A proline in a surface loop of the antibiotic biosynthesis monooxygenase domain-containing protein from Mycobacterium offers a nanobody a rigid, nonpolar ring to grip. All structures and binding effects described here are computed, not measured.

Target sequence: MTVIVLLELKFKPDEVGAGRELMGRTLETTRAFEGNLRTDVWVDEDDEAHWIIYEEWESVEHDEAYRAFRAGEGKVTQLPPLLAAPPVKTRYTTTDV

Starting nanobody: EVQLLESGGGLVQPGGSLRLSCAASGFIFSDYLMSWVRQAPGKGPEWVSGIDPEENSAYYADSVQGRFTISRDNSKNTLYLQMNSLRAEDTAVYYCARPRKDSTGDFNDLDAYDSRGQGTLVTVSS

Folding the sequences together gives this model.
């Protein structure tokens, strides 16, 4: 069953440029990862340091495999120093309304 | 019942070090991102540091980056904060806190947390 993940990032104000460059490379791997159907970046129009990474995965298992990759060999060690707060990740399913 | 109990505070001279501990119970500690939040006398809360449940990634406020190190021992349900190169500005009550799962994203707001301890006082004074 398809799942949606929202990953909220808050960059330090003086690190937004570095964040953009890093995420450009990072999300290439995300979009190529097995089961990724879509990955978009939403930027808060009132705060360029505040992003939502929208991800769509074929299943919970695909999302979990991707997270395991990022917890291990795919860890993005350059990202945490650029953030003003821990990332917030929320997973959703869709419904008919 | 969720319980968080901080310890390790005290009086220290500028440039000194302290290690804070937080004993957690009443929840699956390893499932949660955990944070340290501090509140100086007469000031609002300030997020200090956070650590992922499983990725072992740590996050720091600019004011403490390079001086403080957050860590956790999930087998002991314990959160730590190693504080080095302490300054007078670090004087505060330090709280171990659990962010809400439906977080607002503003970790300087106590509404971002569904649980916190009583706090441990750190005083940095010559």
């Amino acid at each position: 069953m398809t799942v949606i993940v929202l990953l909220e990032l808050k960059f330090k104000p003086d690190e937004v440029g570095a964040g953009r460059e890093l995420m450009g490379r990072t999300l290439e791997t995300t979009r190529a990862f097995e089961g990724n159907l879509r990955t978009d970046v939403w930027v808060d129009e009132d705060d360029e340091a505040h992003w939502i990474i929208y991800e769509e995965w074929e299943s919970v298992e695909h999302d979990e495999a991707y997270r395991a990759f990022r917890a291990g060999e795919g860890k993005v060690t350059q990202l945490p120093p650029l953030l003003a707060a821990p990332p917030v990740k929320t997973r959703y399913t869709t419904t008919d309304v | 019942e969720v319980q968080l109990l901080e310890s390790g505070g005290g009086l220290v001279q500028p440039g000194g070090s302290l290690r804070l501990s937080c004993a957690a119970s009443g929840f699956i500690f390893s499932d949660y991102l955990m944070s340290w939040v501090r509140q100086a006398p007469g000031k609002g809360p300030e997020w200090v540091s956070g650590i992922d449940p499983e990725e072992n990634s740590a996050y720091y406020a600019d004011s403490v980056q390079g001086r403080f190190t957050i860590s956790r021992d999930n087998s002991k349900n314990t959160l730590y904060l190693q504080m080095n190169s302490l300054r007078a500005e670090d004087t505060a009550v330090y709280y171990c806190a659990r962010p809400r799962k439906d977080s607002t994203g503003d970790f300087n707001d106590l509404d971002a947390y569904d649980s916190r301890g009583q706090g441990t006082l750190v005083t940095v004074s010559s």

Residues are numbered sequentially along each chain, not by an antibody scheme. The proline is target Pro86, surrounded by the binder's Leu33 (CDR1), Trp47 (framework), Tyr59 (CDR2) and Phe107 (CDR3). Nearby, binder Asp62 forms a salt bridge with target Lys12, and the backbone of binder Gly105 hydrogen-bonds to target Lys10. Every mutation is made in the running best, initially this nanobody.

## Variant 1: N56E, Y59F

In CDR2, Asn56 grazes target Lys75, while Tyr59 lies against target Pro80, Leu83, Pro86 and Pro87. The pair is predicted to impair binding. No reliable pose emerges, so the lost hydroxyl and the added charge both remain possible causes.

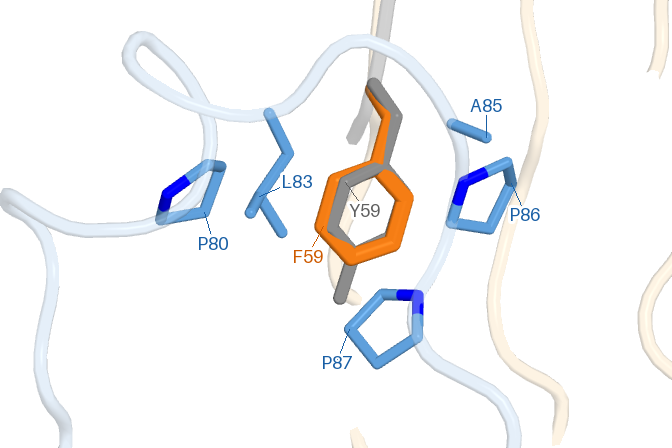
Y59F beside target Pro80, Leu83 and Pro86, with the old side chain gray, the new one orange and target residues blue. In every panel, a dashed line is a polar contact in that particular model; a bond that most other predictions lack is treated as absent in the text.

## Variant 2: L33I, A112V

Binder Leu33 rests on target Pro86, and Ala112 in CDR3 has no stable contact. Predicted affinity is lower, and the pose is uncertain. Isoleucine branches nearer the backbone than leucine and may fit the proline less well.

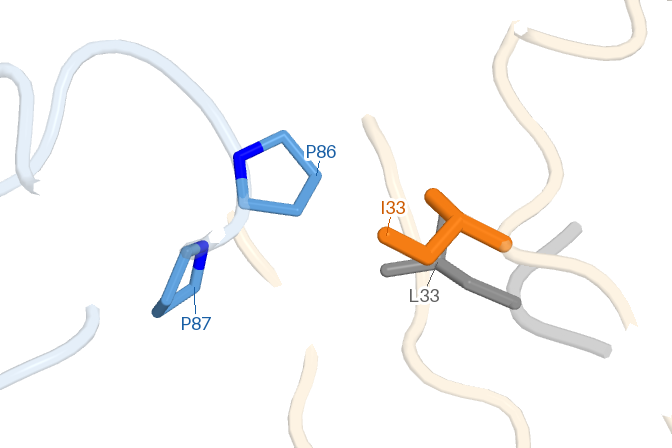
L33I beside target Pro86 and Pro87.

## Variant 3: T104I, D106G, F107L

Within CDR3, Thr104 makes no lasting contact, Asp106 brushes target Lys10, and Phe107 covers target Pro86. These mutations are expected to hurt. Without a dependable pose, contacts cannot explain why.

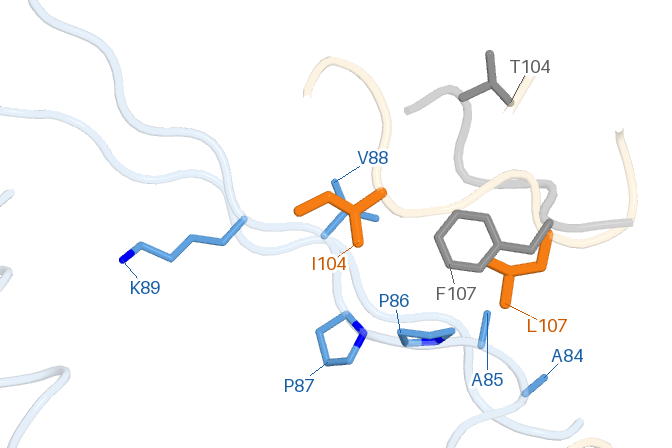
T104I and F107L laid onto the earlier pose, near target Ala85, Pro86 and Val88.

## Variant 4: L33I, G105L, D106N

Binder Leu33 contacts target Pro86, while Gly105 bonds to target Lys10 and Asp106 skims it. The combination is expected to reduce affinity. The nanobody cannot be placed reliably, and the cause could lie in either loop.

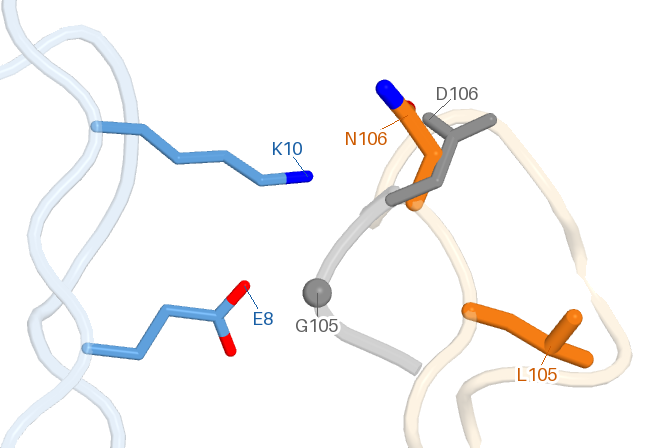
D106N and G105L laid onto the earlier pose, near target Glu8 and Lys10.

## Variant 5: L33I, N56G, G105T

Each CDR changes, at residues touching target Pro86, Lys75 (lightly) and Lys10, respectively. Predicted affinity falls, with no trustworthy pose. Adding one glycine and removing another may alter the shapes the loops prefer.

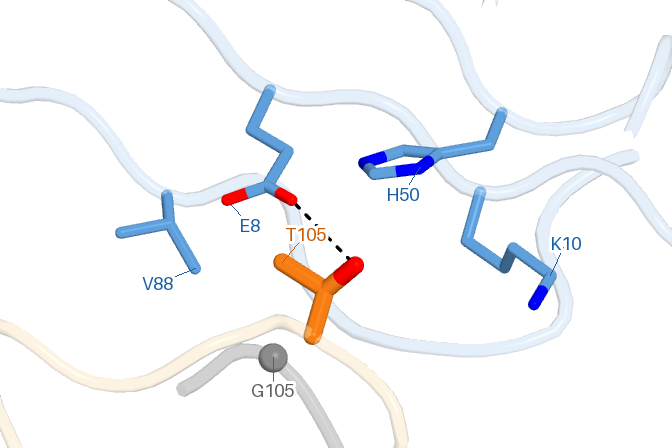
G105T near target Glu8, Lys10, His50 and Val88.

## Variant 6: L33V, N56M

Binder Leu33 sits against target Pro86, and Asn56 just reaches target Lys75. Replacing both is predicted to impair binding. The pose is unresolved, though valine may be too short to reach the proline.

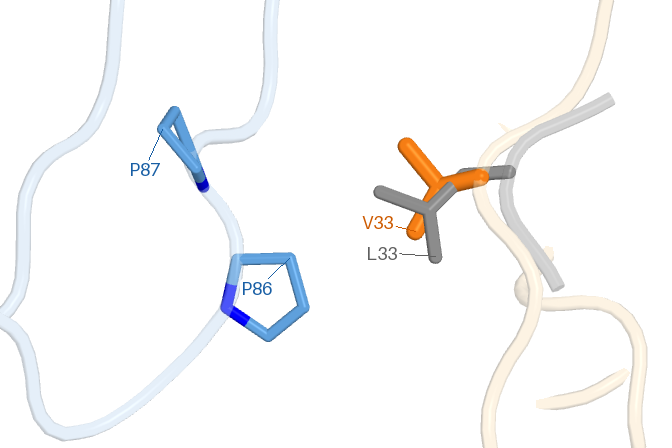
L33V beside target Pro86 and Pro87.

## Variant 7: L33I, N56G

The same binder positions, facing target Pro86 and Lys75, now take isoleucine and glycine. This is expected to hurt, and again no clear pose results. Every variant carrying L33I has lost ground, which suggests a preference for leucine, although the mutation never appears alone.

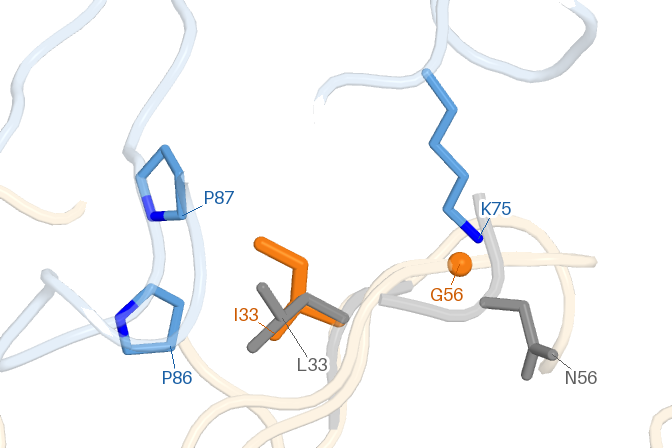
L33I and N56G laid onto the earlier pose, near target Lys75, Pro86 and Pro87.

## Variant 8: L33G, F107W

Binder Leu33 and Phe107 both press on target Pro86. Predicted affinity is lower, leaving the starting design as the running best. No pose is convincing, but a larger ring in CDR3 plausibly cannot replace a side chain removed from CDR1.

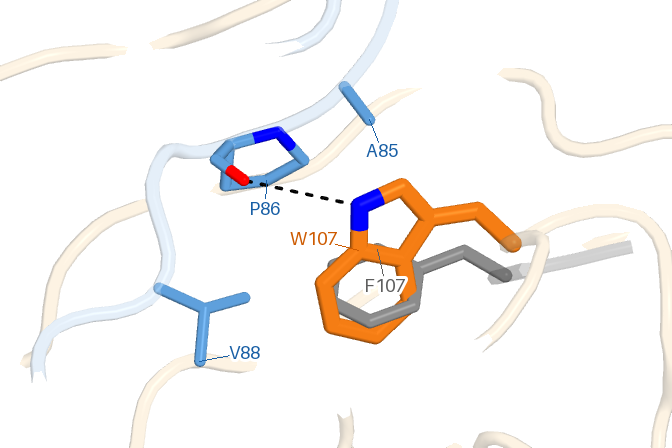
F107W near target Ala85, Pro86 and Val88.

## Variant 9: S57K, A58V

In CDR2, Ser57 rests on target Pro80 and Ala58 grazes it. Predicted affinity is essentially unchanged, and the mutations are not kept. The nanobody adopts a different pose, in which Lys57 meets target Pro13 and forms a salt bridge with target Asp47, while Val58 has no stable contact. One set of interactions seems to be traded for a comparable one.

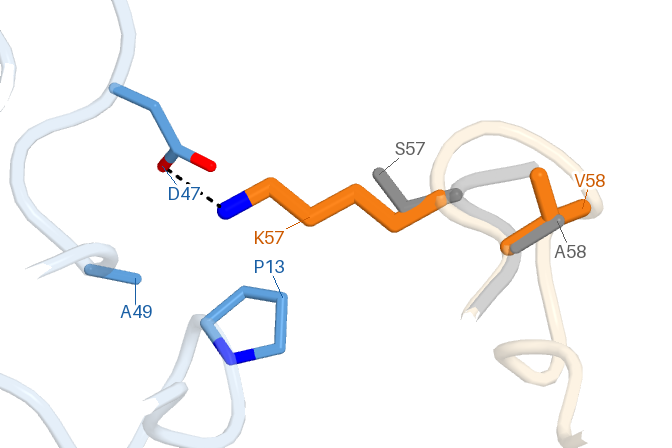
S57K and A58V near target Pro13, Asp47 and Ala49, with the old binder laid onto the new pose.

## Variant 10: D102R, S103G

In CDR3, Asp102 has no steady partner, and Ser103 brushes target Val88. The pair is expected to enhance affinity greatly and gives the new running best. Arg102 now reaches target Thr90, while Gly103 makes no lasting contact. The long arginine may extend the interface, and glycine may let the loop turn more easily, but their contributions cannot be separated.

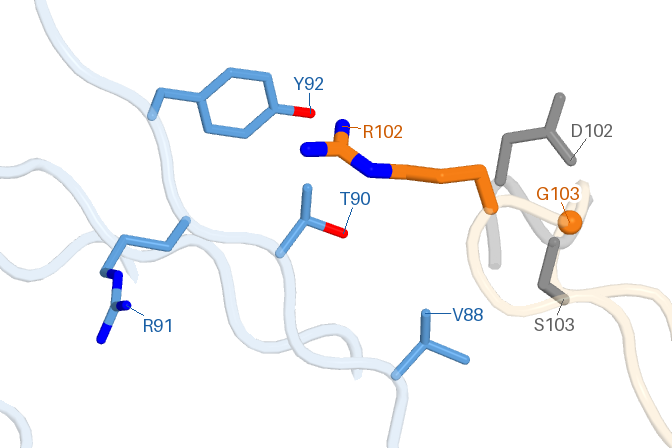
D102R and S103G near target Val88, Thr90, Arg91 and Tyr92.

## Variant 11: S57Y, Y59V, T104K

Binder Ser57 touches target Pro80, Tyr59 spans target Pro80, Leu83, Pro86 and Pro87, and Thr104 skims target Glu8. Predicted affinity is far lower, with no reliable pose. A small valine probably cannot cover the nonpolar patch as an aromatic ring does, though the other mutations may contribute.

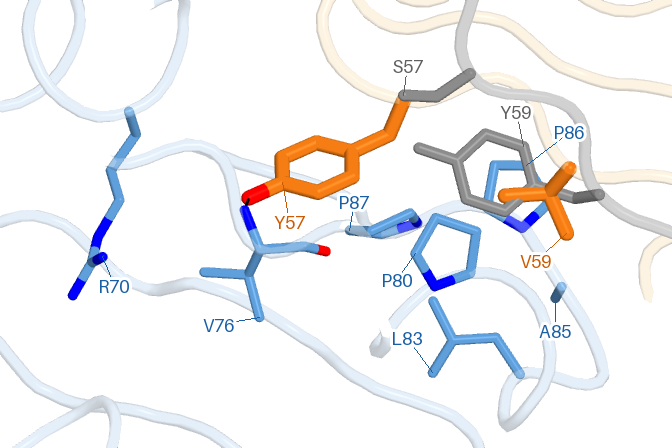
Y59V and S57Y near target Arg70, Pro80, Leu83 and Pro86.

## Variant 12: S57Y, A58F

Binder Ser57 and, more faintly, Ala58 touch target Pro80. With aromatics at both positions, the modelled interface deteriorates. Tyr57 hydrogen-bonds to the backbone of target Arg70 and Val76 and lies against Lys75 and Pro80, the last of which Phe58 only grazes. Elsewhere, binder Gln65 loses its hydrogen bond to target Lys12, and binder Asp62 approaches the like-charged target Asp14. These framework costs may outweigh the local gains.

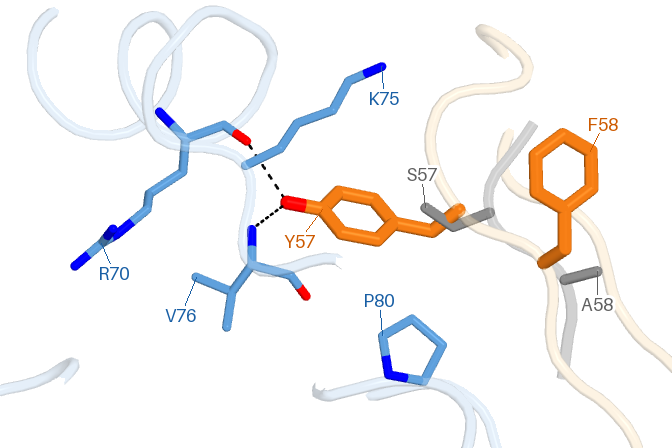
S57Y and A58F near target Arg70, Lys75, Val76 and Pro80.

## Variant 13: E55D, P99Q

Glu55 in CDR2 leans on Ala71 in a target helix and makes a backbone hydrogen bond to target Lys75; Pro99 in CDR3 has no stable contact. The mutations are predicted to improve binding and are carried forward. Asp55 keeps both interactions and also nestles against Lys75, while binder Tyr59 gains contact with target Ala85. The shorter acid may seat CDR2 more closely, or Gln99, still without a partner, may relax CDR3.

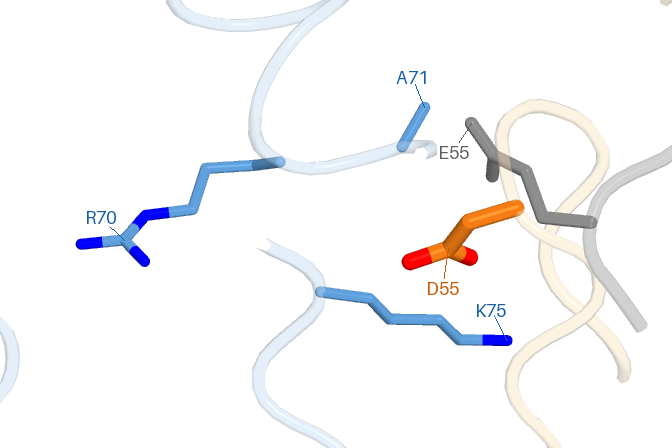
E55D beside target Arg70, Ala71 and Lys75.

## Variant 14: S57W, R102N

In the running best, Ser57 lightly touches target Lys75 and Pro80, and Arg102 skims target Thr90 and Arg91. The modelled interface deteriorates sharply. Trp57 covers target Pro80 and Pro81 and hydrogen-bonds to the Pro80 backbone, while Asn102 contacts Thr90 and bonds to the Arg91 backbone. Binder Asp55 gains a salt bridge to Lys75 but loses its backbone bond there and its contact with target Ala71. The bulky tryptophan may displace CDR2.

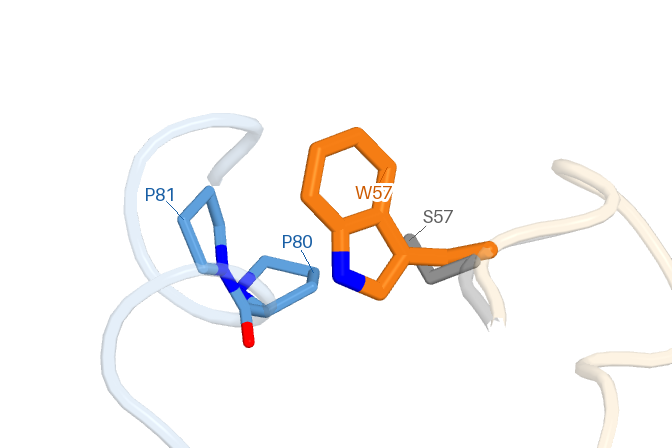
S57W near target Pro80 and Pro81, with the old binder laid onto the new pose.

## Variant 15: G105L, F107L, D111S

In CDR3, Gly105 offers its backbone to target Lys10, Phe107 lies across target Ala85, Pro86 and Val88, and Asp111 has no steady contact. Predicted affinity is much higher, and this becomes the running best. Leu105 gives up the hydrogen bond but fits against target Glu8, Lys10 and Val88, while Leu107 retains Ala85.

Leucine plausibly suits this strand surface because the stems of glutamate and lysine, like valine, are nonpolar. Still, no mutation is isolated. G105L and F107L each appeared in an unfavorable variant earlier, so companion mutations or background appear to matter.

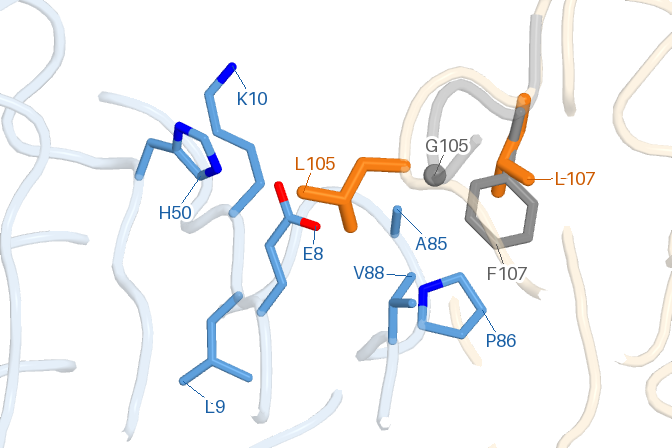
G105L and F107L near target Glu8, Lys10, Ala85 and Val88.

## Variant 16: E54M, L105Q

Glu54 in CDR2 grazes target Ala71, and binder Leu105 covers target Glu8, Lys10 and Val88. The pair is expected to reduce affinity greatly. Met54 reaches target Arg67, but Gln105 keeps only Glu8 and Val88, and binder Ser57 no longer rests on target Pro80. A polar amide may cover the strands poorly, although the CDR2 change could also be responsible.

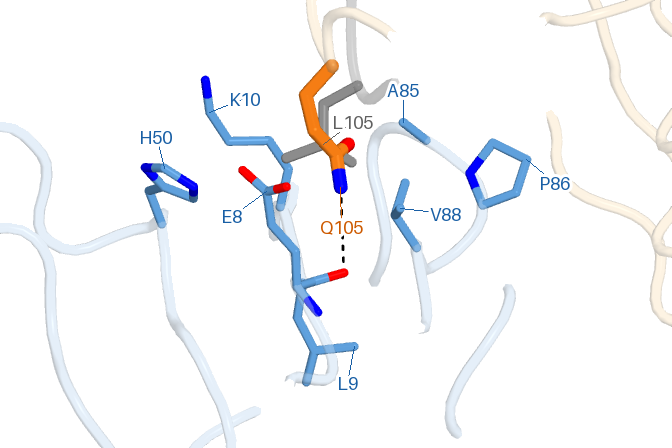
L105Q near target Glu8, Lys10 and Val88.

## Variant 17: Q99R, G103S

Binder Gln99 has no lasting contact, and Gly103 now brushes target Val88. These mutations are predicted to impair binding severely. Arg99 only skims target Pro86 and Val88, Ser103 grazes Val88, and binder Leu105 loses target Lys10. Either mutation may reshape CDR3 enough to unseat the leucine.

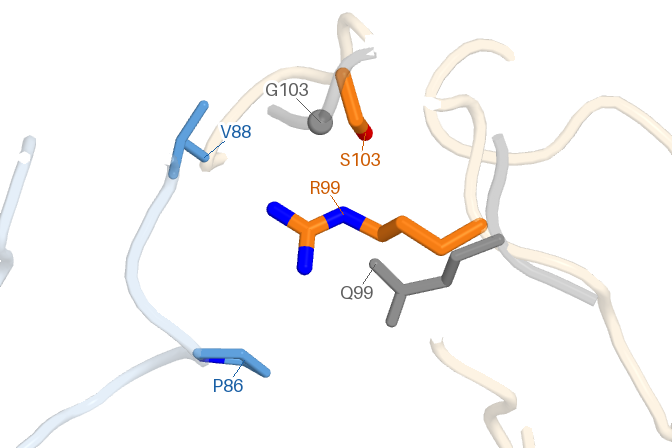
Q99R and G103S near target Pro86 and Val88.

## Variant 18: D55Q, L107W

Binder Asp55 engages target Ala71 and Lys75, and Leu107 sits on target Ala85. Predicted affinity is far lower. No dependable pose is available, but losing the negative charge beside a lysine or crowding the proline loop with tryptophan could each be costly.

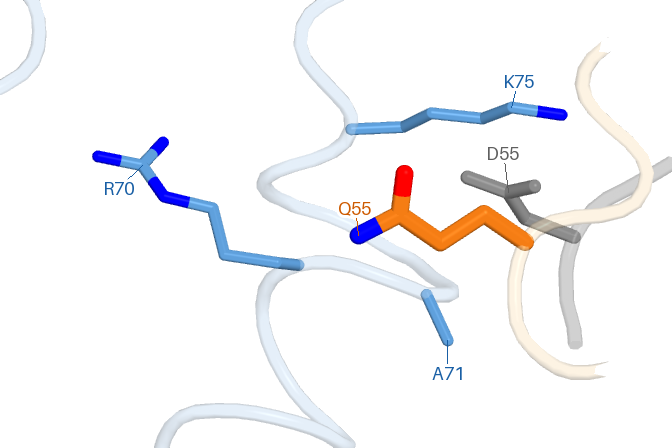
D55Q beside target Arg70, Ala71 and Lys75.

## The resulting design

The best design is variant 15, which carries E55D, P99Q, D102R, S103G, G105L, F107L and D111S. Its interface is modelled with confidence, and its predicted affinity is far above that of the starting nanobody.

Final sequence: EVQLLESGGGLVQPGGSLRLSCAASGFIFSDYLMSWVRQAPGKGPEWVSGIDPEDNSAYYADSVQGRFTISRDNSKNTLYLQMNSLRAEDTAVYYCARQRKRGTLDLNDLSAYDSRGQGTLVTVSS

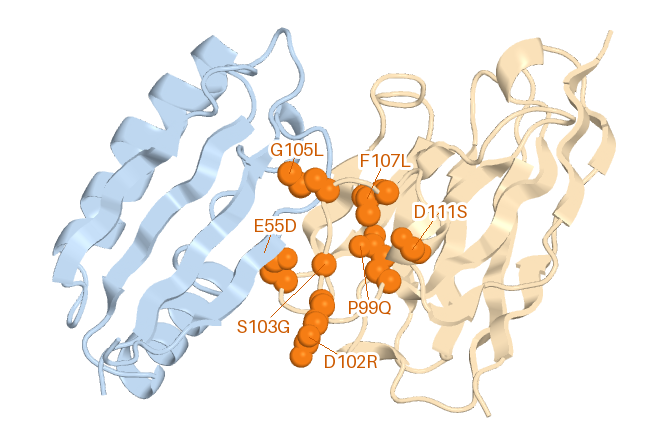
The final complex, with the target pale blue, the binder pale orange and side chains that differ from the start as orange spheres.

The predictions favor nonpolar coverage of the target's proline-rich loop. Binder Leu33, Trp47 and Tyr59 surround target Pro86, the tyrosine's broad ring reaching across to Pro80, and binder Leu107 meets target Ala85. Beside this core, they favor an aliphatic side chain at binder position 105 against target Glu8, Lys10 and Val88, in a CDR3 that also carries Gln99, Arg102, Gly103 and Ser111. Polar groups secure the edges: a short acid at binder position 55 meets target Ala71 and Lys75, while the framework's Asp62, Gln65 and Tyr60 backbone engage target Lys12.

The predictions disfavor variants that replace binder Leu33, Asn56 or Tyr59, or that put a large aromatic at 57, tryptophan at 107, or glutamine at 55 or 105. Each of these changes came with others, so the individual preferences remain inferences. Added contacts are best avoided when they come at the expense of those anchoring the rest of the interface.